The target is Pathogenicity locus.

Target sequence: MKDALLDLGYERVGDLRGADPEKMYADLCRQRKAAVDRCVLYVFRCAVYFASQTVHDPELLKWWRWKDKPAREASE

Starting nanobody (VHH) sequence: QVQLQESGGGLVQAGGSLRLSCAASGNSFEDLSLGWYRQAPGKEREFVAGIILDLTLYADSVKGRFTISRDNAKNTVYLQMNSLKPEDTAVYYCAASSEDDDDDYWGQGTQVTVSS

The predicted pose of the binder on its target:
Amino acid sequence: MKDALLDLGYERVGDLRGADPEKMYADLCRQRKAAVDRCVLYVFRCAVYFASQTVHDPELLKWWRWKDKPAREASE
Amino acid sequence: QVQLQESGGGLVQAGGSLRLSCAASGNSFEDLSLGWYRQAPGKEREFVAGIILDLTLYADSVKGRFTISRDNAKNTVYLQMNSLKPEDTAVYYCAASSEDDDDDYWGQGTQVTVSS
């Protein structure tokens, strides 16, 4: 995770304020010319939430709460 | 089930340092999401520092002064607190959670008091 942030040009989590975690993940996959483990995307979502808030919900600091929304659920 | 035991709290003068430890027992330590929270009298519990995989997070009020780390061989998470201020006075709680278990685990708390 720390190396992924550095590869995208972020030195610390606080630099993620206002970032787009979907774009971060896409950029990382492009840089590495490979599909990166999806848990990295989930952690990006969590880290951007953390950086963007002054008060944090402990449930939203659990990276597995940021897994993909099912496409079926979204279309229903 | 996970059990957490905090230690290292105490009384320290402003500008001093303390190192808190939280020993975890039970399930696999490496799978845990780990963190430190604190609660001062009359205030809400607030996040201090946490570890998500290998990524460390810090509240703005402690950034640059506190360092969270973990030792997987010892099943222990640490909070190194430097340049302590009276406003850091609180009960510090170790917290853990895992993907497989929806319950949060909390230690009993350790008092940190910073005198001027």

All structures and binding outcomes described here were computed rather than measured.

## Candidate 1: L55→D/E99→R

In the starting binder, L55 in CDR2 lay against target L5 and V13, while E99 in CDR3 touched target W64 and formed a salt bridge with K67. Substituting both was predicted to boost binding greatly, and this candidate became the current lead.

D55 hydrogen-bonded to the backbone of target A4 and L5, plausibly capping the start of a helix, and R99 lay against target W63 and W64. The pose also shifted: binder S33 and Y37 gained hydrogen bonds to the backbone of target L61 and D57, respectively, while some contacts with target M1, P58 and L61 were lost. Neither substitution could be credited alone.

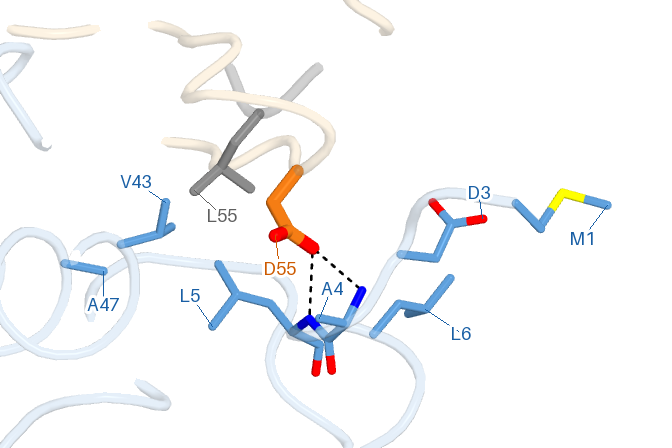
L55→D beside target D3, A4, L5 and V43, with the old side chain in gray, the new one in orange and target residues in blue. These views use one predicted model apiece and draw its polar contacts as dashes; the text counts only contacts that most of the models share.

## Candidate 2: D104→E

Binder D104 in CDR3 rested on target P58 and formed a salt bridge with K62. With glutamate there, predicted binding was far weaker than for the current lead. No reliable pose emerged. Since the charge was unchanged, the extra length may have been hard to accommodate.

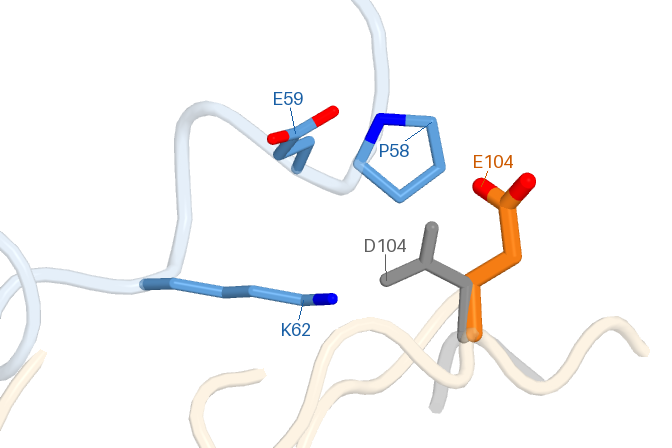
D104→E overlaid on the earlier pose, near target P58, E59 and K62.

## Candidate 3: L34→S/I52→W

Binder L34 in CDR1 only grazed target L61, whereas I52 in CDR2 sat against target V43 and W63. The pair of substitutions badly underperformed the current lead in silico, and the binder could not be placed with confidence. Tryptophan may have been too bulky, or serine may have loosened the nanobody's own core.

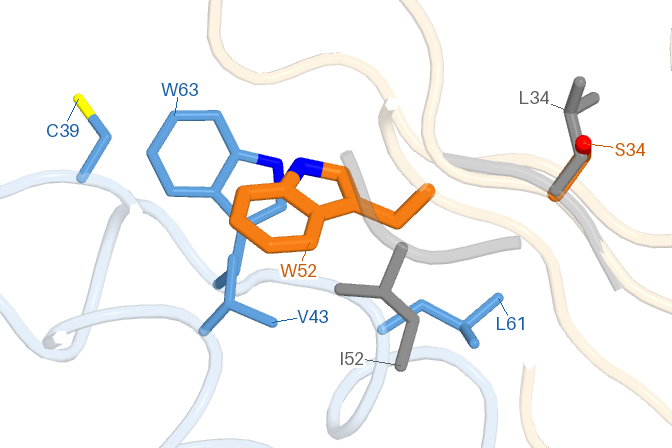
L34→S/I52→W superimposed on the earlier pose, with target C39, V43, L61 and W63.

## Candidate 4: S98→W

Binder S98 in CDR3 made only marginal contact with target W64. Tryptophan here was expected to reduce affinity sharply. The resulting pose was uncertain, and so faint an original contact did not explain the loss, although a large ring might have disturbed the loop's shape.

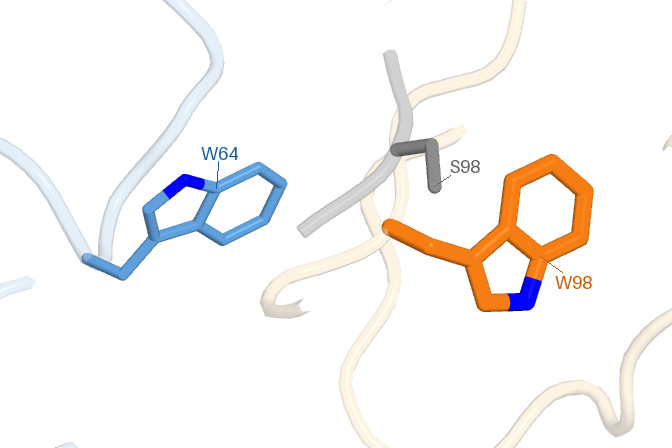
S98→W shown with target W64.

## Candidate 5: D102→N

Binder D102 in CDR3 formed salt bridges with target K62 and R65, a hydrogen bond to W64 and a backbone hydrogen bond to K62. Changing it to asparagine was predicted to diminish binding severely, leaving no dependable pose. Asparagine is similar in size but neutral, which suggested that the negative charge mattered beside these basic target residues.

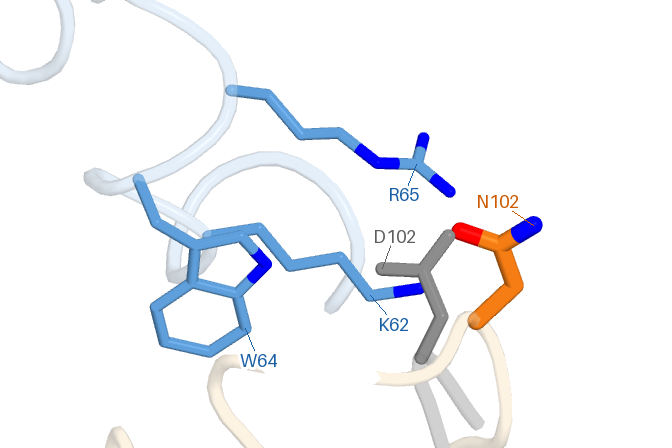
D102→N laid onto the earlier pose, beside target K62, W64 and R65.

## Candidate 6: L57→E

Binder L57 in CDR2 nestled among target R12, V13, L16 and F50. Predicted binding was much weaker with glutamate, and no convincing complex formed. Despite the nearby arginine, this patch is largely hydrophobic, so burying a carboxylate in it was probably costly.

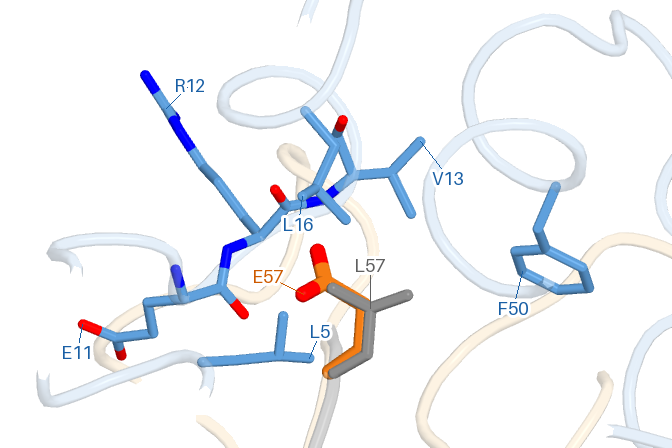
L57→E overlaid on the earlier pose, among target R12, V13, L16 and F50.

## Candidate 7: D55→S/L57→D

In CDR2, binder D55 hydrogen-bonded to the backbone of target A4 and L5, and binder L57 filled the patch around target V13, L16 and F50. Together, these substitutions were expected to reduce affinity greatly. The binding mode was unresolved. An acid at position 57 may again have been responsible, but the effect of serine could not be separated from it.

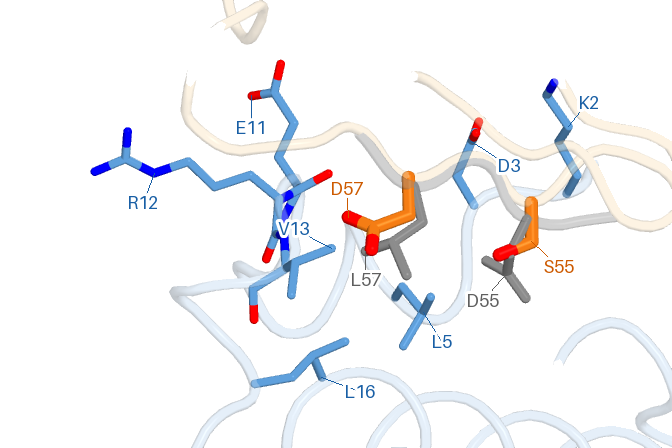
D55→S/L57→D placed on the earlier pose, with target D3, L5, R12, V13 and L16.

## Candidate 8: D55→M

Here only binder D55 changed, the residue that both touched and hydrogen-bonded to target A4 and L5. The methionine version underperformed the current lead in silico by a wide margin and gave no trustworthy pose. Like the original leucine, methionine lacks a good acceptor for backbone amides, which suggested that nonpolar contact was a poor replacement for those bonds.

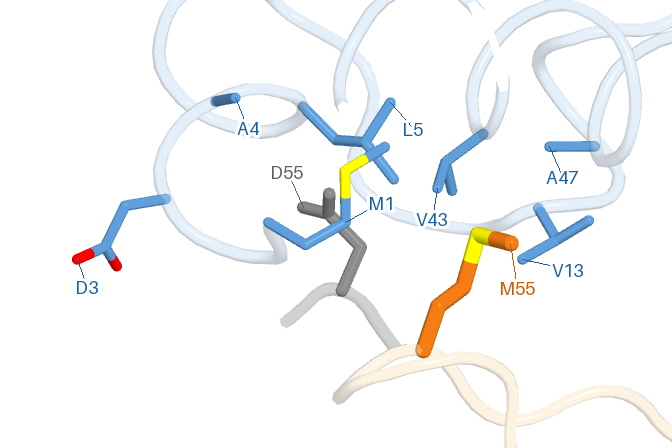
D55→M with target D3, A4, L5, V13 and V43.

## Candidate 9: S33→Y/Y58→N

Binder S33 in CDR1 hydrogen-bonded to the backbone of target L61 and touched W64, while binder Y58 in CDR2 paired its backbone with that of target E11 and V13. The combined change was predicted to diminish binding heavily, with no clear pose. Tyrosine may have crowded the space that serine occupied, or asparagine may have unsettled the backbone pairing.

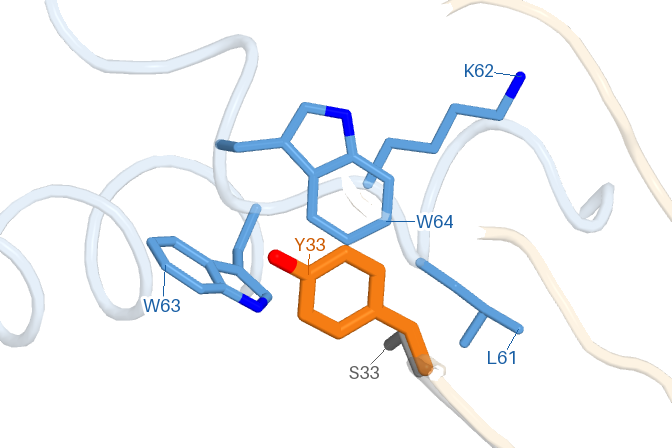
S33→Y superimposed on the earlier pose, beside target L61, K62, W63 and W64.

## Candidate 10: D54→S

Binder D54 in CDR2 leaned on target K2 and shared a backbone hydrogen bond with D3. Serine was expected to enhance affinity, and it joined D55 and R99 in the current lead.

S54 hydrogen-bonded to the backbone of target K2. Nearby, binder D55 gained contact with target V43, and the backbone of binder T56 bonded to target D3. Removing an acid close to both binder D55 and target D3 may have eased repulsion and let the loop settle.

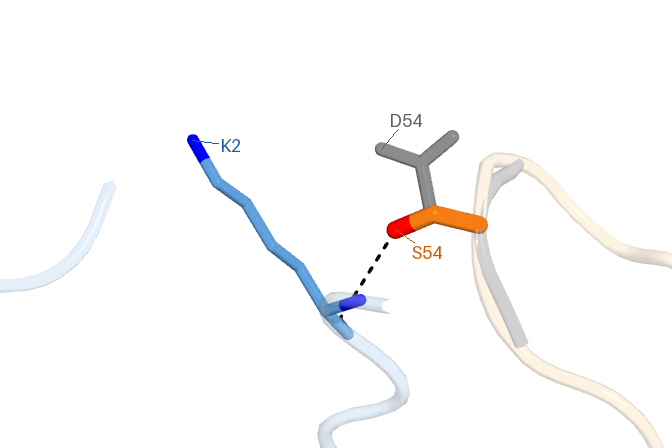
D54→S next to target K2.

## Candidate 11: Y58→K

In the current lead, binder Y58 touched target E11 and made backbone-to-backbone hydrogen bonds with E11 and V13. Lysine made predicted binding far weaker, and its contacts could not be assigned reliably. A positive charge might seem suited to target E11, but the aromatic ring may have been needed to support this stretch of CDR2 in its pairing geometry.

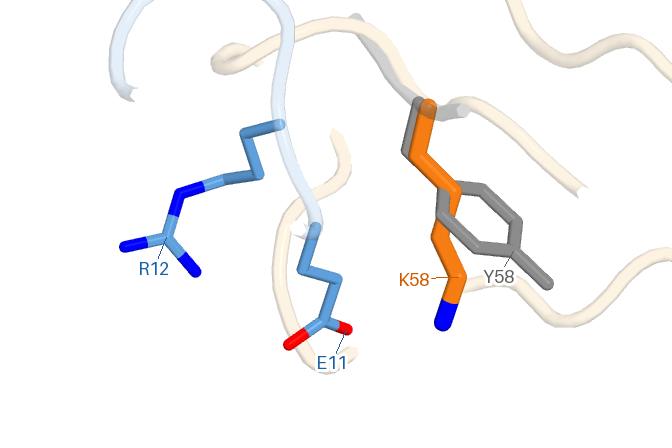
Y58→K overlaid on the earlier pose, near target E11 and R12.

## Candidate 12: S97→D

Binder S97 in CDR3 hydrogen-bonded to the backbone of target P58 and sat against K62 and W64. Aspartate was expected to reduce affinity substantially, and no credible pose was found. Serine can donate a hydrogen bond to a backbone carbonyl, whereas a carboxylate cannot, a loss that probably outweighed any attraction to target K62.

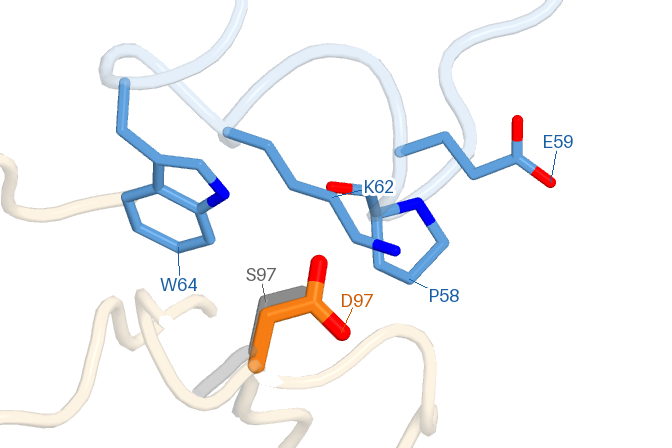
S97→D laid onto the earlier pose, with target P58, E59, K62 and W64.

## Candidate 13: I52→Y

Binder I52 occupied a hydrophobic site lined by target V43, L61 and W63. The tyrosine candidate greatly underperformed the current lead in silico, and its placement was uncertain. Together with the earlier candidate carrying tryptophan here, it suggested that the site had too little room for a large aromatic ring.

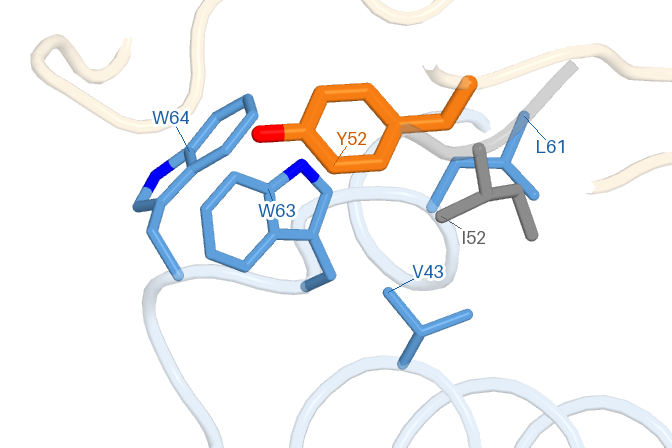
I52→Y placed on the earlier pose, among target V43, L61, W63 and W64.

## Candidate 14: S54→G

Binder S54 in CDR2 was hydrogen-bonded to the backbone of target K2. Removing its side chain was predicted to diminish binding sharply.

G54 scarcely reached target K2 and D3. Binder D55 lost its contact with target V43, and binder T56 lost its backbone bond to target D3. The like-charge approach of binder D55 to target D3 also disappeared, evidently without compensating. Glycine may have left the loop too flexible to hold its neighbors in place.

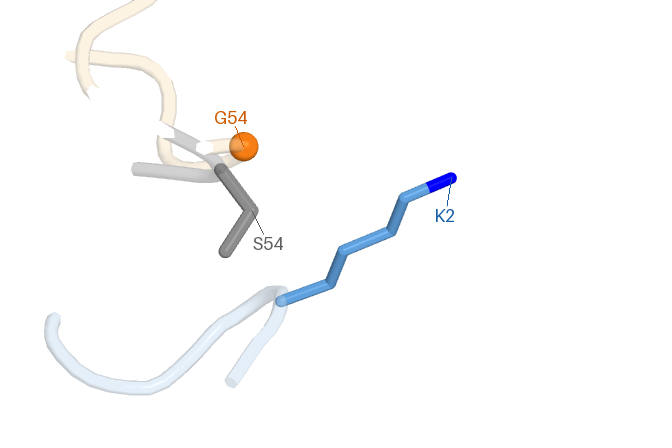
S54→G beside target K2.

## Candidate 15: A59→F

Binder A59 in CDR2 lightly brushed target R12 and V13. With phenylalanine, predicted binding was much weaker and the pose was poorly defined. The contacts offered no clear explanation, though added bulk could have obstructed the backbone pairing of adjacent binder Y58.

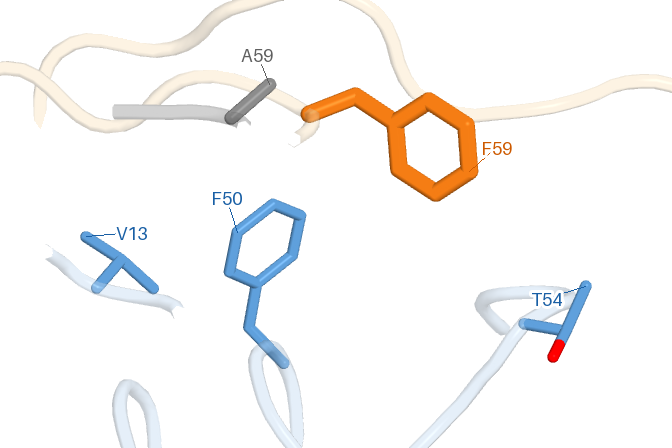
A59→F with target V13, F50 and T54.

## Candidate 16: I52→L

This substitution moved the branch point of binder I52, which lay against target V43, L61 and W63. The candidate outperformed the current lead in silico and replaced it.

L52 kept target L61 and W63 and touched C46 in place of V43, while binder A95 gained contact with target P58. Binder S54 lost its hydrogen bond to target K2, and binder D55 lost its bond to target L5 and its packing against D3. Leucine's shape probably fitted well enough to offset those losses without adding volume.

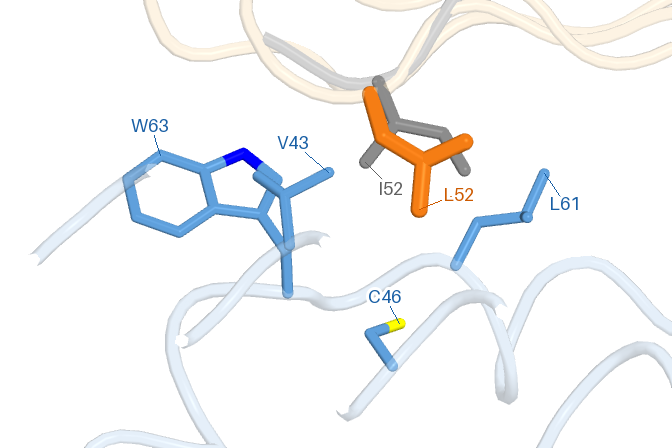
I52→L among target V43, C46, L61 and W63.

## Candidate 17: Y58→K

Lysine was next placed in the lead carrying L52, where binder Y58 still paired with the backbone of target E11 and V13. It was expected to reduce affinity greatly and yielded no reliable pose. Backbone contacts alone did not explain this, but an indirect, supporting role for the tyrosine ring remained plausible.

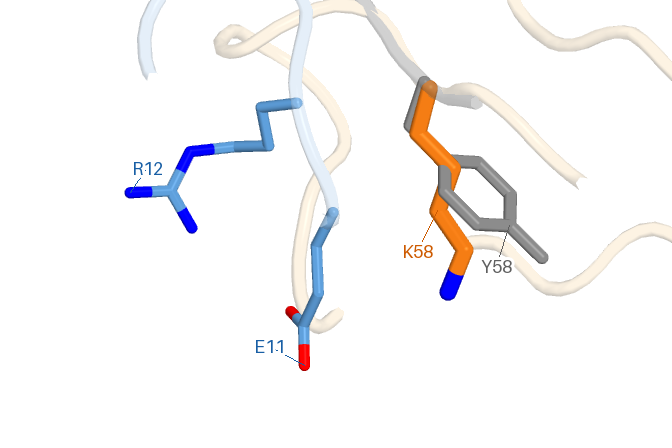
Y58→K superimposed on the earlier pose, beside target E11 and R12.

## Candidate 18: D102→E

Binder D102 in CDR3 bridged to target K62 and R65 and hydrogen-bonded to W64. Predicted binding was weaker with glutamate, so the current lead was retained.

E102 preserved the salt bridges and the backbone bond to target K62 but lost the hydrogen bond to W64. Given the larger setback with asparagine, charge seemed to be the main requirement, with aspartate's shorter reach better suited to the tryptophan.

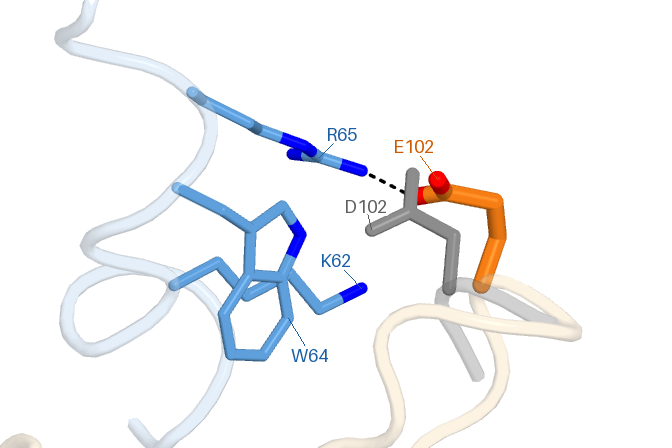
D102→E with target K62, W64 and R65.

## Candidate 19: L34→E/Y58→K

Binder L34 in CDR1 had only a glancing contact with target L61, and binder Y58 ran along the backbone of target E11 and V13. This combination underperformed the current lead in silico by a large margin, with no well-defined complex. Y58→K had already done so alone, leaving the effect of glutamate unknown, although a charge at a normally inward-facing position could have strained the fold.

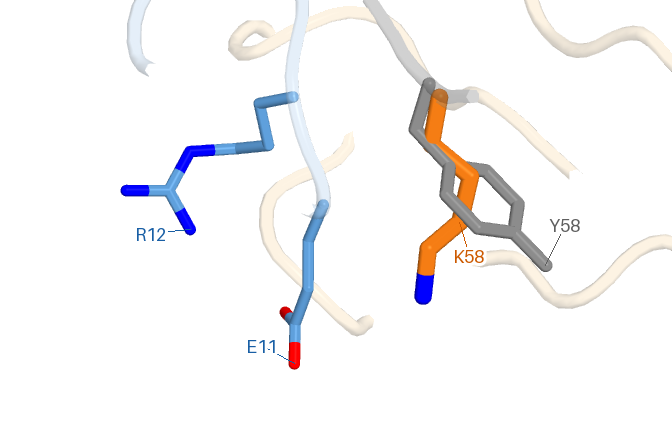
Y58→K laid onto the earlier pose, with target E11 and R12.

## The resulting design

Candidate 16 was the best overall. It carried I52→L/D54→S/L55→D/E99→R, and its predicted binding was far stronger than that of the starting nanobody, with a confidently modelled interface.

Final sequence: QVQLQESGGGLVQAGGSLRLSCAASGNSFEDLSLGWYRQAPGKEREFVAGILLSDTLYADSVKGRFTISRDNAKNTVYLQMNSLKPEDTAVYYCAASSRDDDDDYWGQGTQVTVSS

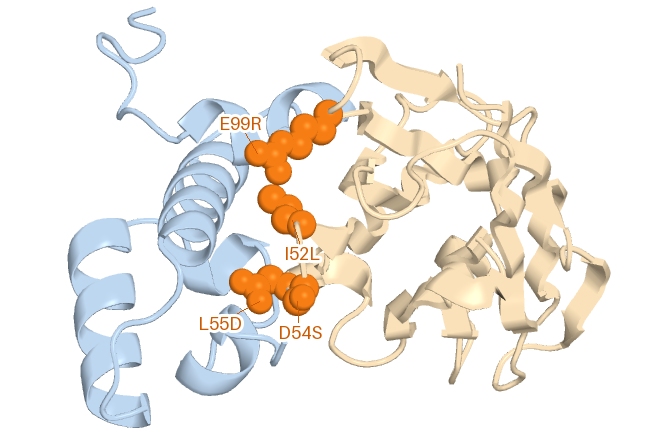
The whole final complex, with the target in pale blue, the binder in pale orange and side chains that differ from the start as orange spheres.

## What the predictions favored

In binder CDR2, the predictions favored medium-sized aliphatic side chains on hydrophobic surfaces: L52 against target C46, L61 and W63, and L57 against target V13, L16 and F50. Near the target's N-terminus they favored short polar residues, with serine at binder position 54 and aspartate at 55 bonding to the backbone of target A4. Tyrosine remained preferred at binder position 58, whose backbone paired with target E11 and V13.

In binder CDR3, they favored aspartate over glutamate at both 102 and 104, the former pairing with target K62 and R65 and the latter with K62. A small hydrogen-bond donor suited binder position 97, and S33 played a similar part in CDR1. Binder R99 lay on target W63 and W64, though its contribution was never isolated. Binder Y37, F47, L53, D60 and W106 also contacted the target but were not varied.

The substitutions to avoid, according to the predictions, were large aromatics at binder positions 52, 59 and 98, acids at 57 and 97, glycine at 54, methionine at 55, lysine at 58 and a neutral amide at 102. Changes at 33 and 34 were tried only alongside others, so the case against them was less certain. Overall, the modelled interface favored closely matched side-chain length and shape over added bulk.